# Mutating a minibinder against an archaeal DUF5678 protein

The target is a DUF5678 domain-containing protein from a Candidatus Pacearchaeota archaeon.

Target sequence: MITNTLAIELKSFETDFIFFQNKKADLRQDFLNKFVAIKGGEVIAFGNSIEEVNKILEGKSIDPAKTVIEFVSEEEGIMVL

Starting binder: SKYELFLYRLLIVAEGLKGEKVREKIIEIIEEALGSDDEDDIDEKLNEIIDILEEAYKSEYASKEEKAKYEIMIFNIKSFLNQ

Predicted starting complex, target first:
Amino acid sequence: MITNTLAIELKSFETDFIFFQNKKADLRQDFLNKFVAIKGGEVIAFGNSIEEVNKILEGKSIDPAKTVIEFVSEEEGIMVL
Amino acid sequence: SKYELFLYRLLIVAEGLKGEKVREKIIEIIEEALGSDDEDDIDEKLNEIIDILEEAYKSEYASKEEKAKYEIMIFNIKSFLNQ
């Protein structure tokens, strides 16, 4: 059973994940071909690599695992397996 | 438990994967890990997910966006395992 605290943290993570999906076009204007970290519905770090983003988050004392990290690409992703 | 929270976050990310076969396999492993009370077993299952993602990353048909998603997931799993 998920506790109320766990459920709140998961909902916050899910909300930030949905934020990225809804804001892709806007994010491309400023962050094309960059990794971004999203927390609380805001881009709080970005960089040319996951390592750069992680270093920024560490400098802010933010656990990267609690942020939504995504890559902003110019193409709509089409998965072919 | 730090394992439970991480696994649920990983599940949310995995449900957003577009490759049906990769998505279904990874979700299956995450759900097996959520049912385990053995941290060594969970670590092994997380390494299995890394292997699947690394193989998917090599696909000629995966988009740049999809490959980046695999890379991000691998990074997060490796970071969790090395805490």

All the structures and mutation effects described here come from computational prediction rather than measurement.

## Step 1: K21D/E66D

Binder Lys21, in helix 2, has no lasting contact with the target, while Glu66, in helix 4, rests against target Met79. The mutant is predicted to be a comparable hit to the running best, which is still the starting design.

Neither aspartate holds a contact, so the Met79 interaction appears dispensable. Neither mutation is kept.

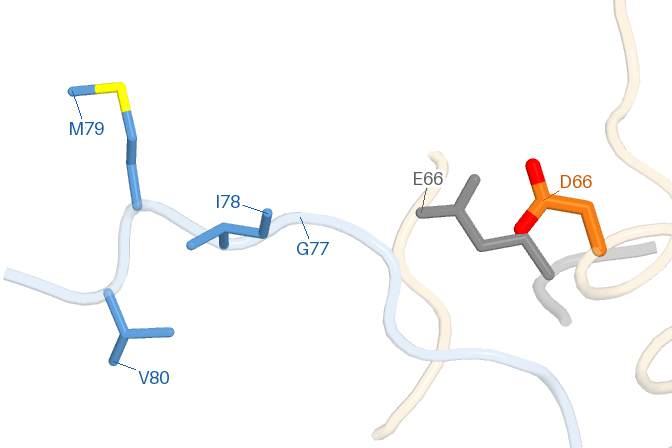
E66D near target Ile78, Met79 and Val80, with the old side chain gray, the new one orange and target residues blue. Each close-up shows one of several predicted models, with close polar atoms joined by dashes; only those that persist from model to model count as bonds in the text.

## Step 2: K64F/E65T

In binder helix 4, Lys64 hydrogen-bonds to target Asn33 and leans on Phe71, and Glu65 forms a salt bridge with target Lys24. Predicted binding holds steady versus the running best.

Phe64 keeps only the Phe71 contact, and Thr65 hydrogen-bonds to target Ser73. The original polar interactions seem replaceable, but the exchange gains nothing and is dropped.

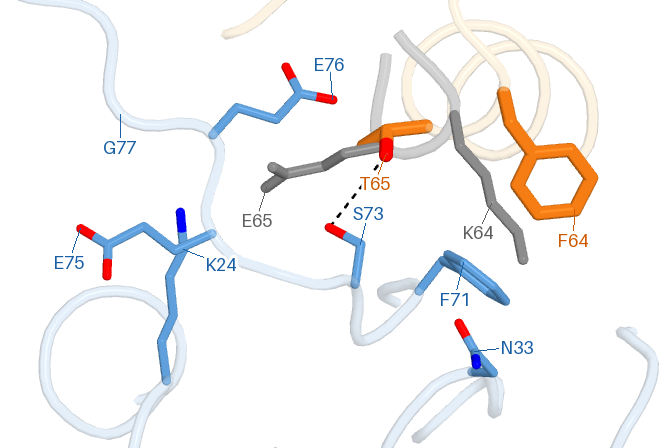
K64F/E65T with target Lys24, Asn33, Phe71 and Ser73.

## Step 3: R9W/K69E

Binder Arg9, in helix 1, forms a salt bridge with target Glu9, lies against Phe13 and Lys66, and hydrogen-bonds to the Ala65 backbone. Binder Lys69, in helix 4, only grazes target Glu70. Relative to the running best, the pair is predicted to strongly disfavor complex formation.

No reliable binding arrangement emerges. Tryptophan may be too bulky for the space arginine occupies, and the new glutamate could repel Glu70, but these effects can't be separated.

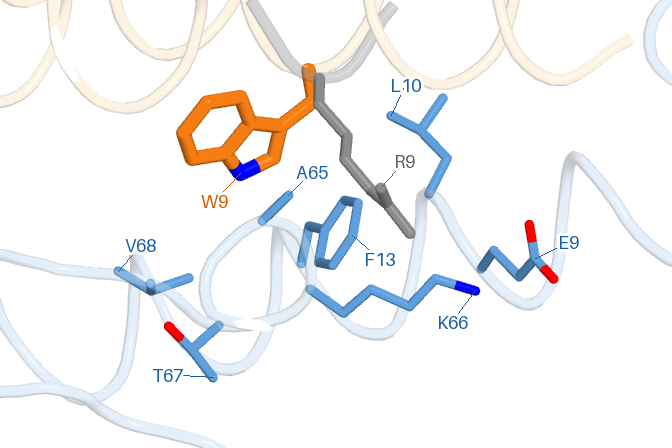
R9W among target Glu9, Leu10, Phe13, Ala65 and Lys66.

## Step 4: Y8I/R9L

Binder Tyr8 covers target Ile2 and Leu10, next to Arg9 with its mix of polar and nonpolar contacts. With both mutations in place, the binder is predicted to match the running best.

The binder shifts on the target, leaving Ile8 against Leu10 and Leu9 against Phe13. Losing the salt bridge at no net cost suggests that nonpolar contact may be enough at position 9. The starting design stays.

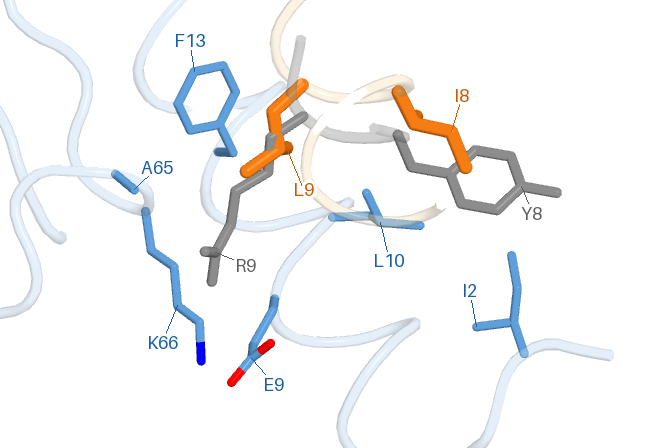
Y8I/R9L with target Ile2, Glu9, Leu10 and Phe13.

## Step 5: E20D

Binder Glu20 sits in helix 2 and makes no consistent contact with the target. The binder with E20D is a stronger predicted hit and becomes the running best.

Asp20 makes no lasting contact either, so the interface offers no direct explanation. Aspartate often suits the start of a helix, and an effect on the binder's own structure is one possibility.

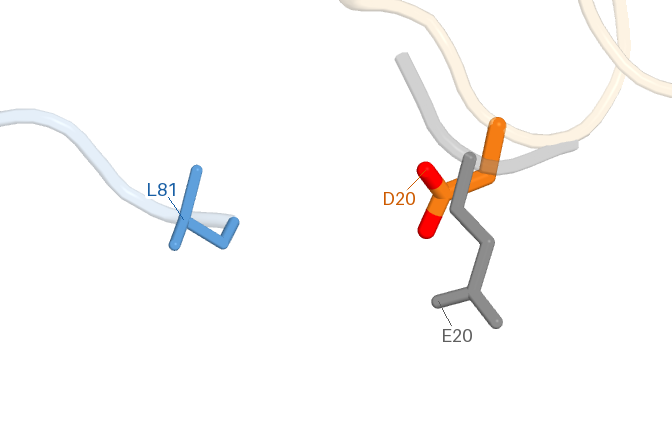
E20D with target Leu81.

## Step 6: R9D/E71I

In the new running best, binder Arg9 lies against target Phe13 and Lys66. Binder Glu71, in helix 4, touches target Ile50 and sits near the like-charged Glu51. Predicted binding deteriorates sharply versus the running best.

The binder can't be placed with confidence. Aspartate probably covers Phe13 poorly and brings negative charge toward target Glu9. Any relief from removing the charge at position 71 is hidden, and that mutation could itself be harmful.

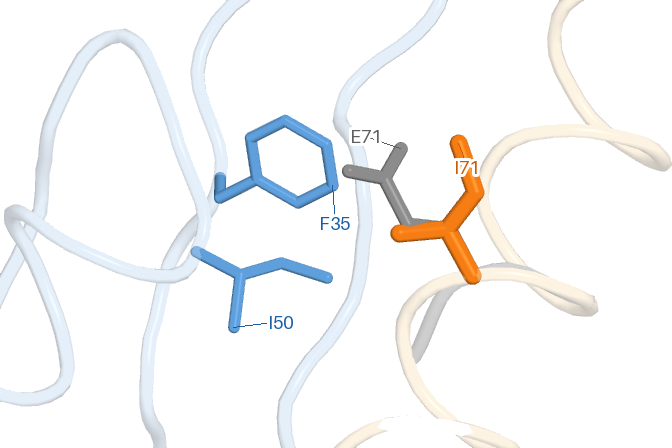
E71I, overlaid on the earlier design's pose, with target Phe35 and Ile50.

## Step 7: I12V

Binder Ile12, in helix 1, nestles against target Phe13 and Phe17. Relative to the running best, I12V is predicted to disfavor complex formation.

Val12 still reaches both rings and also touches Glu14, but binder Phe6 loses contact with target Ala65. Valine is a carbon smaller and less favorable in helices, so it may fill this aromatic patch less well or unsettle the helix.

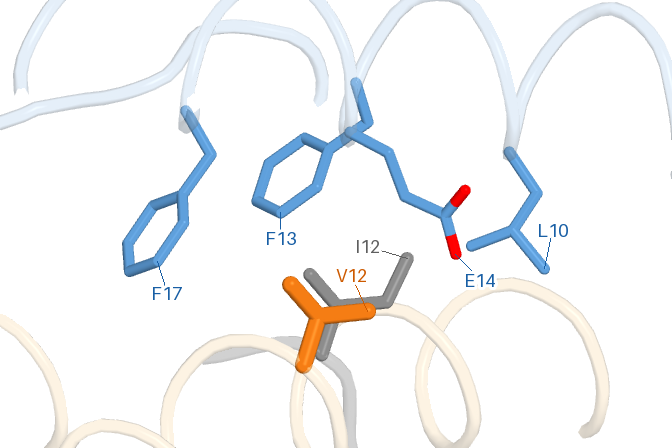
I12V with target Leu10, Phe13, Glu14 and Phe17.

## Step 8: R9W/D20R

Binder Arg9 contacts target Phe13 and Lys66, whereas Asp20 has no regular partner on the target. With these mutations in place, the binder is predicted to underperform the running best by a wide margin.

As in step 3, there is no trustworthy model of the complex. The shared tryptophan is the likelier cause, although D20R also replaces the residue that helped in step 5.

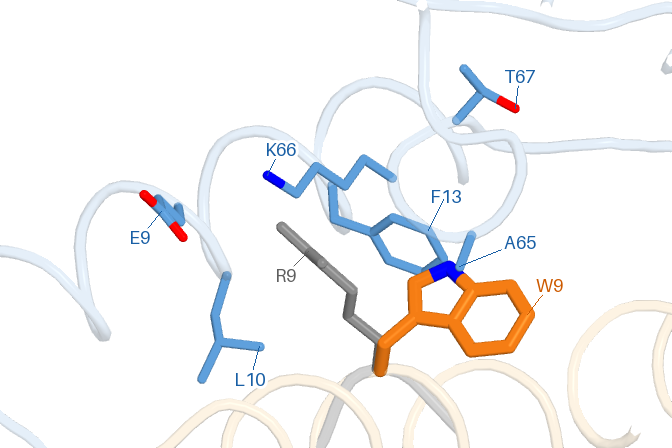
R9W, overlaid on the earlier design's pose, with target Glu9, Phe13 and Lys66.

## Step 9: R9A/E71L

Binder Arg9 stretches along target Phe13 and Lys66, and binder Glu71 meets target Ile50 close to Glu51. The mutant is a far weaker predicted hit than the running best.

Its position on the target is uncertain. Alanine likely leaves Phe13 uncovered where leucine could still reach it. However, both this step and step 6 also make position 71 hydrophobic, so position 9 can't take all the blame.

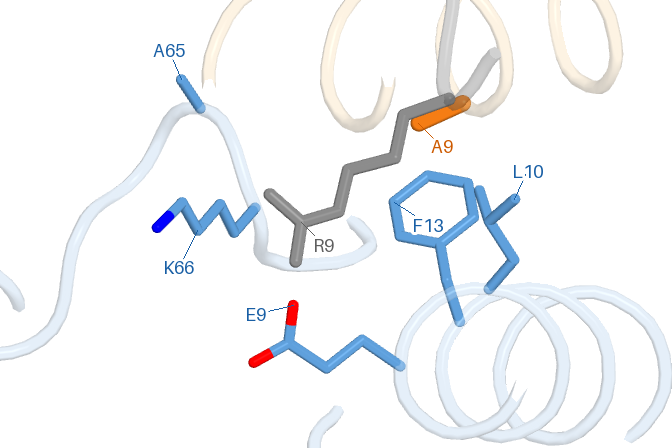
R9A with target Glu9, Leu10, Phe13 and Lys66.

## Step 10: Y8F/I72M

Binder Tyr8 touches target Ile2 and Leu10. Binder Ile72, in helix 4, is seated among target Phe35, Ile50, Ile69 and Glu70. Predicted binding deteriorates versus the running best.

Phe8 preserves the tyrosine's contacts, but Met72 retains only Ile69. Binder Asn76 gains target Ala65 as Phe6 loses it, and binder Phe75 leaves Ile50. This points toward I72M, since a branched side chain may fill that hollow better, though neither mutation is tested alone.

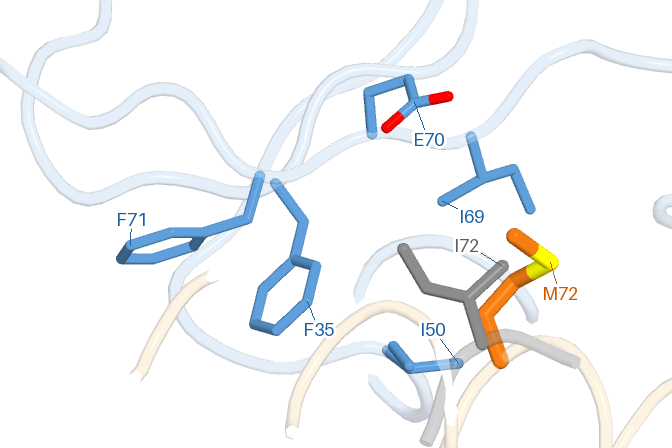
I72M with target Phe35, Ile50, Ile69 and Glu70.

## Step 11: I12Y/F75Y

Binder Ile12 contacts target Phe13 and Phe17, while Phe75, in helix 4, lies across target Ile50, Asn54 and Pro64. Relative to the running best, the pair is expected to disfavor complex formation.

Tyr12 keeps only Phe13. Tyr75 adds a hydrogen bond to Asn54 but gives up Pro64. Binder Phe6 and Arg9 also lose target Ala65 and Lys66, respectively, suggesting that the rigid ring at position 12 displaces helix 1.

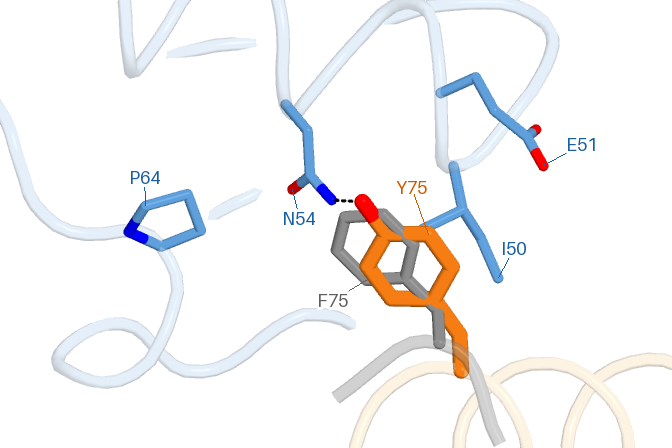
F75Y with target Ile50, Glu51, Asn54 and Pro64.

## Step 12: F75Y/Q83S

Binder Phe75 rests on target Ile50, Asn54 and Pro64, and the terminal Gln83 just brushes target Asp63. With both mutations in place, the binder is predicted to match the running best, so neither is kept.

Tyr75 trades Pro64 for Glu51, Ser83 makes no lasting contact, and binder Ala68 loses target Phe35. Tyrosine looks tolerable at position 75, making I12Y the more probable problem in step 11.

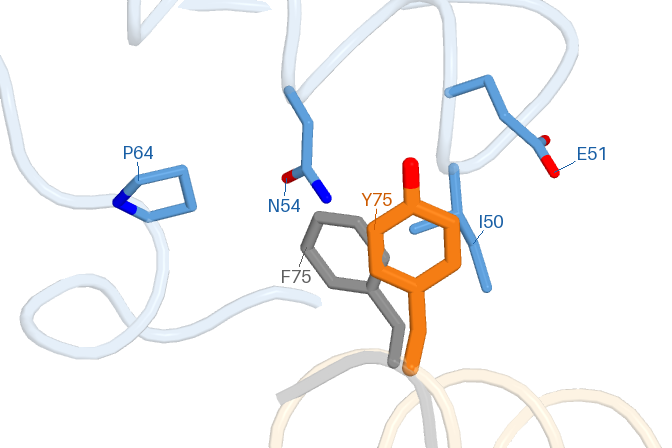
F75Y beside target Ile50, Glu51, Asn54 and Pro64.

## Step 13: R9M/I12M

Binder Arg9 and Ile12, a helical turn apart, share target Phe13, with Arg9 also touching Lys66 and Ile12 touching Phe17. The mutant is a much stronger predicted hit and becomes the running best, retaining E20D.

Met9 preserves the arginine's contacts, Met12 meets target Leu10, Phe13 and Glu14, and binder Phe75 gains target Ile69. Flexible, nonpolar methionines can plausibly mold around Phe13, and Met9 avoids placing a positive charge beside Lys66. The credit belongs to the pair.

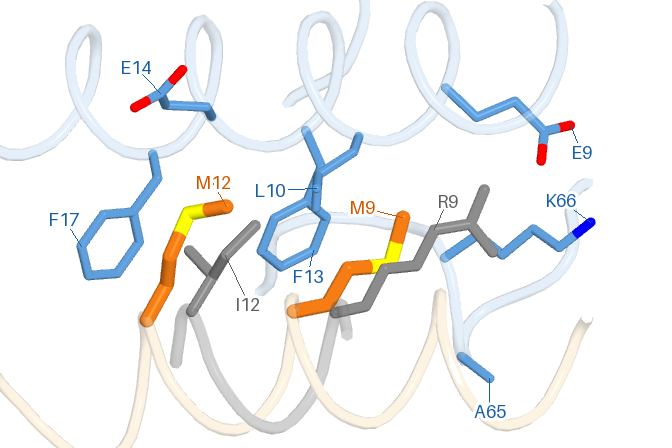
R9M/I12M with target Leu10, Phe13, Glu14, Phe17 and Lys66.

## Step 14: L5F/M12R

Binder Leu5, in helix 1, contacts target Leu6, Glu9, Leu10 and Lys66, while Met12 covers target Leu10, Phe13 and Glu14. Predicted binding deteriorates versus the running best.

Phe5 keeps the same partners, and binder Tyr8 gains target Ile2. Arg12 forms a salt bridge with Glu14 and touches Phe17 but abandons Leu10 and Phe13. The charge pair probably doesn't repay that lost hydrophobic cover, though the larger Phe5 may contribute.

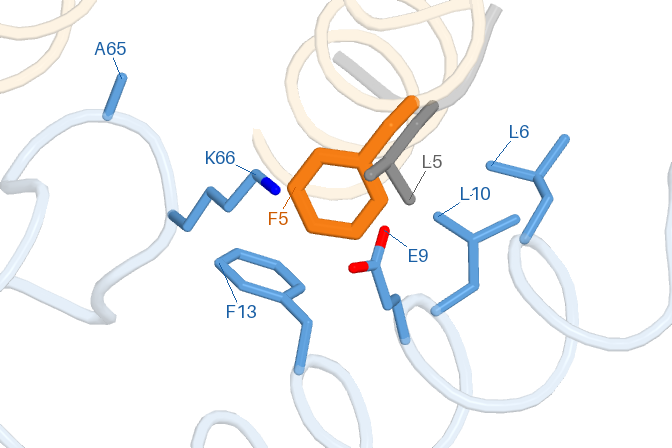
L5F with target Leu6, Glu9, Leu10 and Lys66.

## Step 15: K2E/N76Q

Binder Lys2, early in helix 1, has no persistent target contact. Asn76, in helix 4, only skims target Pro64, Ala65 and Ile69. Relative to the running best, the pair is predicted to strongly favor complex formation, and both mutations are carried forward.

Glu2 forms a salt bridge with target Lys66, despite sitting near Glu9. Gln76 rests on Ala65 and hydrogen-bonds to the backbone of Pro64 and Thr67, presumably thanks to its extra methylene. Binder Met9 gains target Leu10, while Phe75 loses Ile69. Both new residues grip the same target loop, and either could drive the gain.

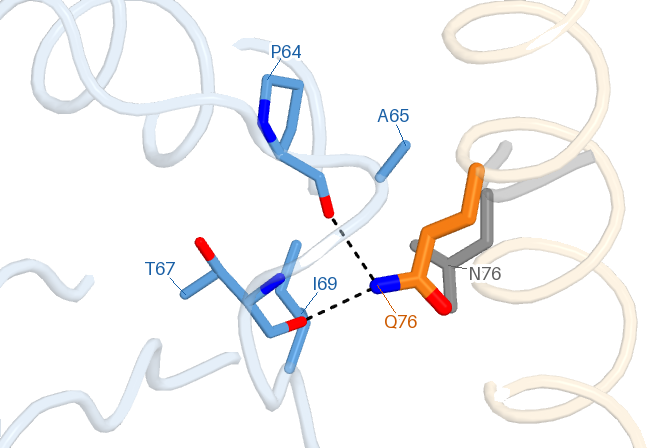
N76Q with target Pro64, Ala65, Thr67 and Ile69.

## Step 16: E4Y/L5W

Binder Glu4 lies against target Met1 and Ile2 and hydrogen-bonds to their backbone. Binder Leu5 touches target Glu9, Leu10 and Lys66. With these mutations in place, the binder is predicted to underperform the running best.

Tyr4 only grazes Met1 and Leu6, losing the hydrogen bonds, and Trp5 swaps Glu9 for Leu6. Binder Met9 loses Leu10 and Lys66, and Glu2 is no longer near target Glu9. The bulky rings may be pushing helix 1 out of position.

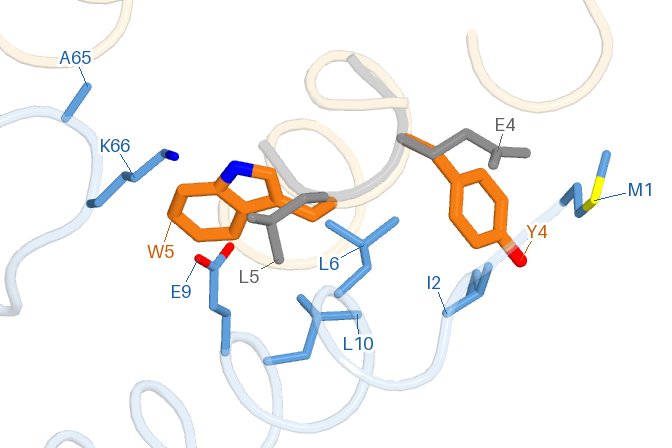
E4Y/L5W with target Met1, Ile2, Leu6, Leu10 and Lys66.

## Step 17: E71T/F75Y

Binder Glu71 touches target Ile50 near Glu51, and binder Phe75 spans target Ile50, Asn54 and Pro64. The mutant is a weaker predicted hit than the running best.

Thr71 keeps Ile50 without the like-charge clash. Tyr75 stays on Ile50 and hydrogen-bonds to Glu51 but leaves Asn54 and Pro64. Binder Ser79 gains target Ala65, while Gln76 loses its hydrogen bond to Pro64. A looser hold on that loop may outweigh the gains, and either mutation could be responsible.

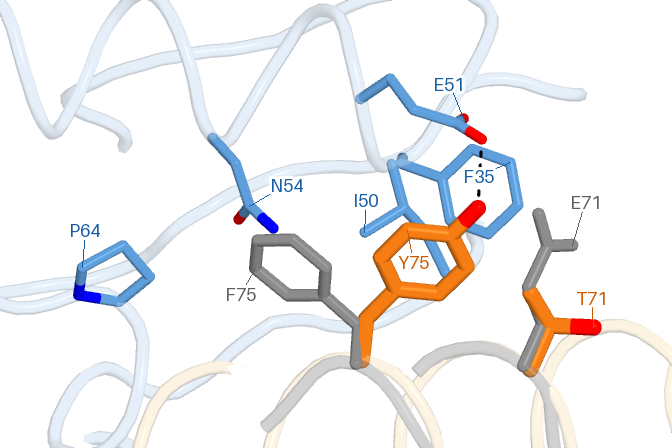
E71T/F75Y with target Ile50, Glu51, Asn54 and Pro64.

## The final design and what this target wants

The best design overall comes from step 15 and carries K2E/R9M/I12M/E20D/N76Q. It has a confidently modeled interface and is predicted to bind far better than the start.

Final binder: SEYELFLYMLLMVAEGLKGDKVREKIIEIIEEALGSDDEDDIDEKLNEIIDILEEAYKSEYASKEEKAKYEIMIFQIKSFLNQ

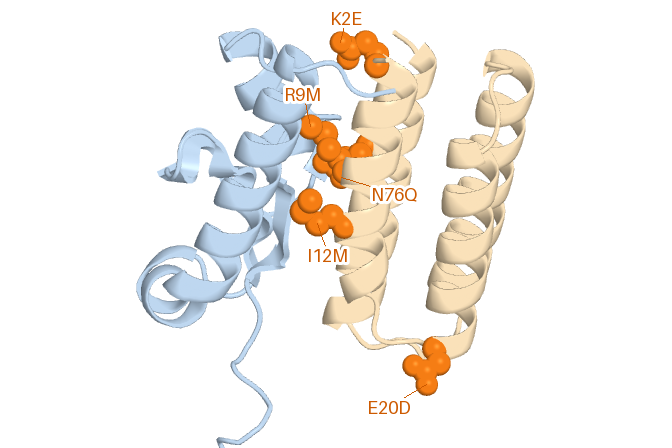
The final complex, with the target pale blue, the binder pale orange and side chains that differ from the start as orange spheres.

On binder helix 1, the predictions favor long, flexible, nonpolar side chains over target Leu10, Phe13 and Phe17, best supplied by Met9 and Met12 together. Variants with tryptophan, aspartate or alanine at position 9 fare much worse, always alongside a second mutation. Those with valine, tyrosine or arginine at position 12 also fall behind. Leu5 and Tyr8 extend the hydrophobic face and Glu4 holds the target's N-terminal backbone, with no benefit seen from larger rings at positions 4 or 5.

On helix 4, the predictions favor keeping the branched Ile72 among target Phe35, Ile50 and Ile69, with Phe75 beside it. Tyrosine at position 75 is neutral at best, and no variant replacing Glu71 improves on it, despite the nearby target Glu51.

The favored polar additions address the target loop from Pro64 to Thr67: an acidic residue at binder position 2 for Lys66, and a glutamine at position 76 long enough to reach the backbone. Asp20 is also favored, for reasons the contacts don't reveal. Above all, the predictions discourage giving up close nonpolar fit to gain a hydrogen bond or salt bridge.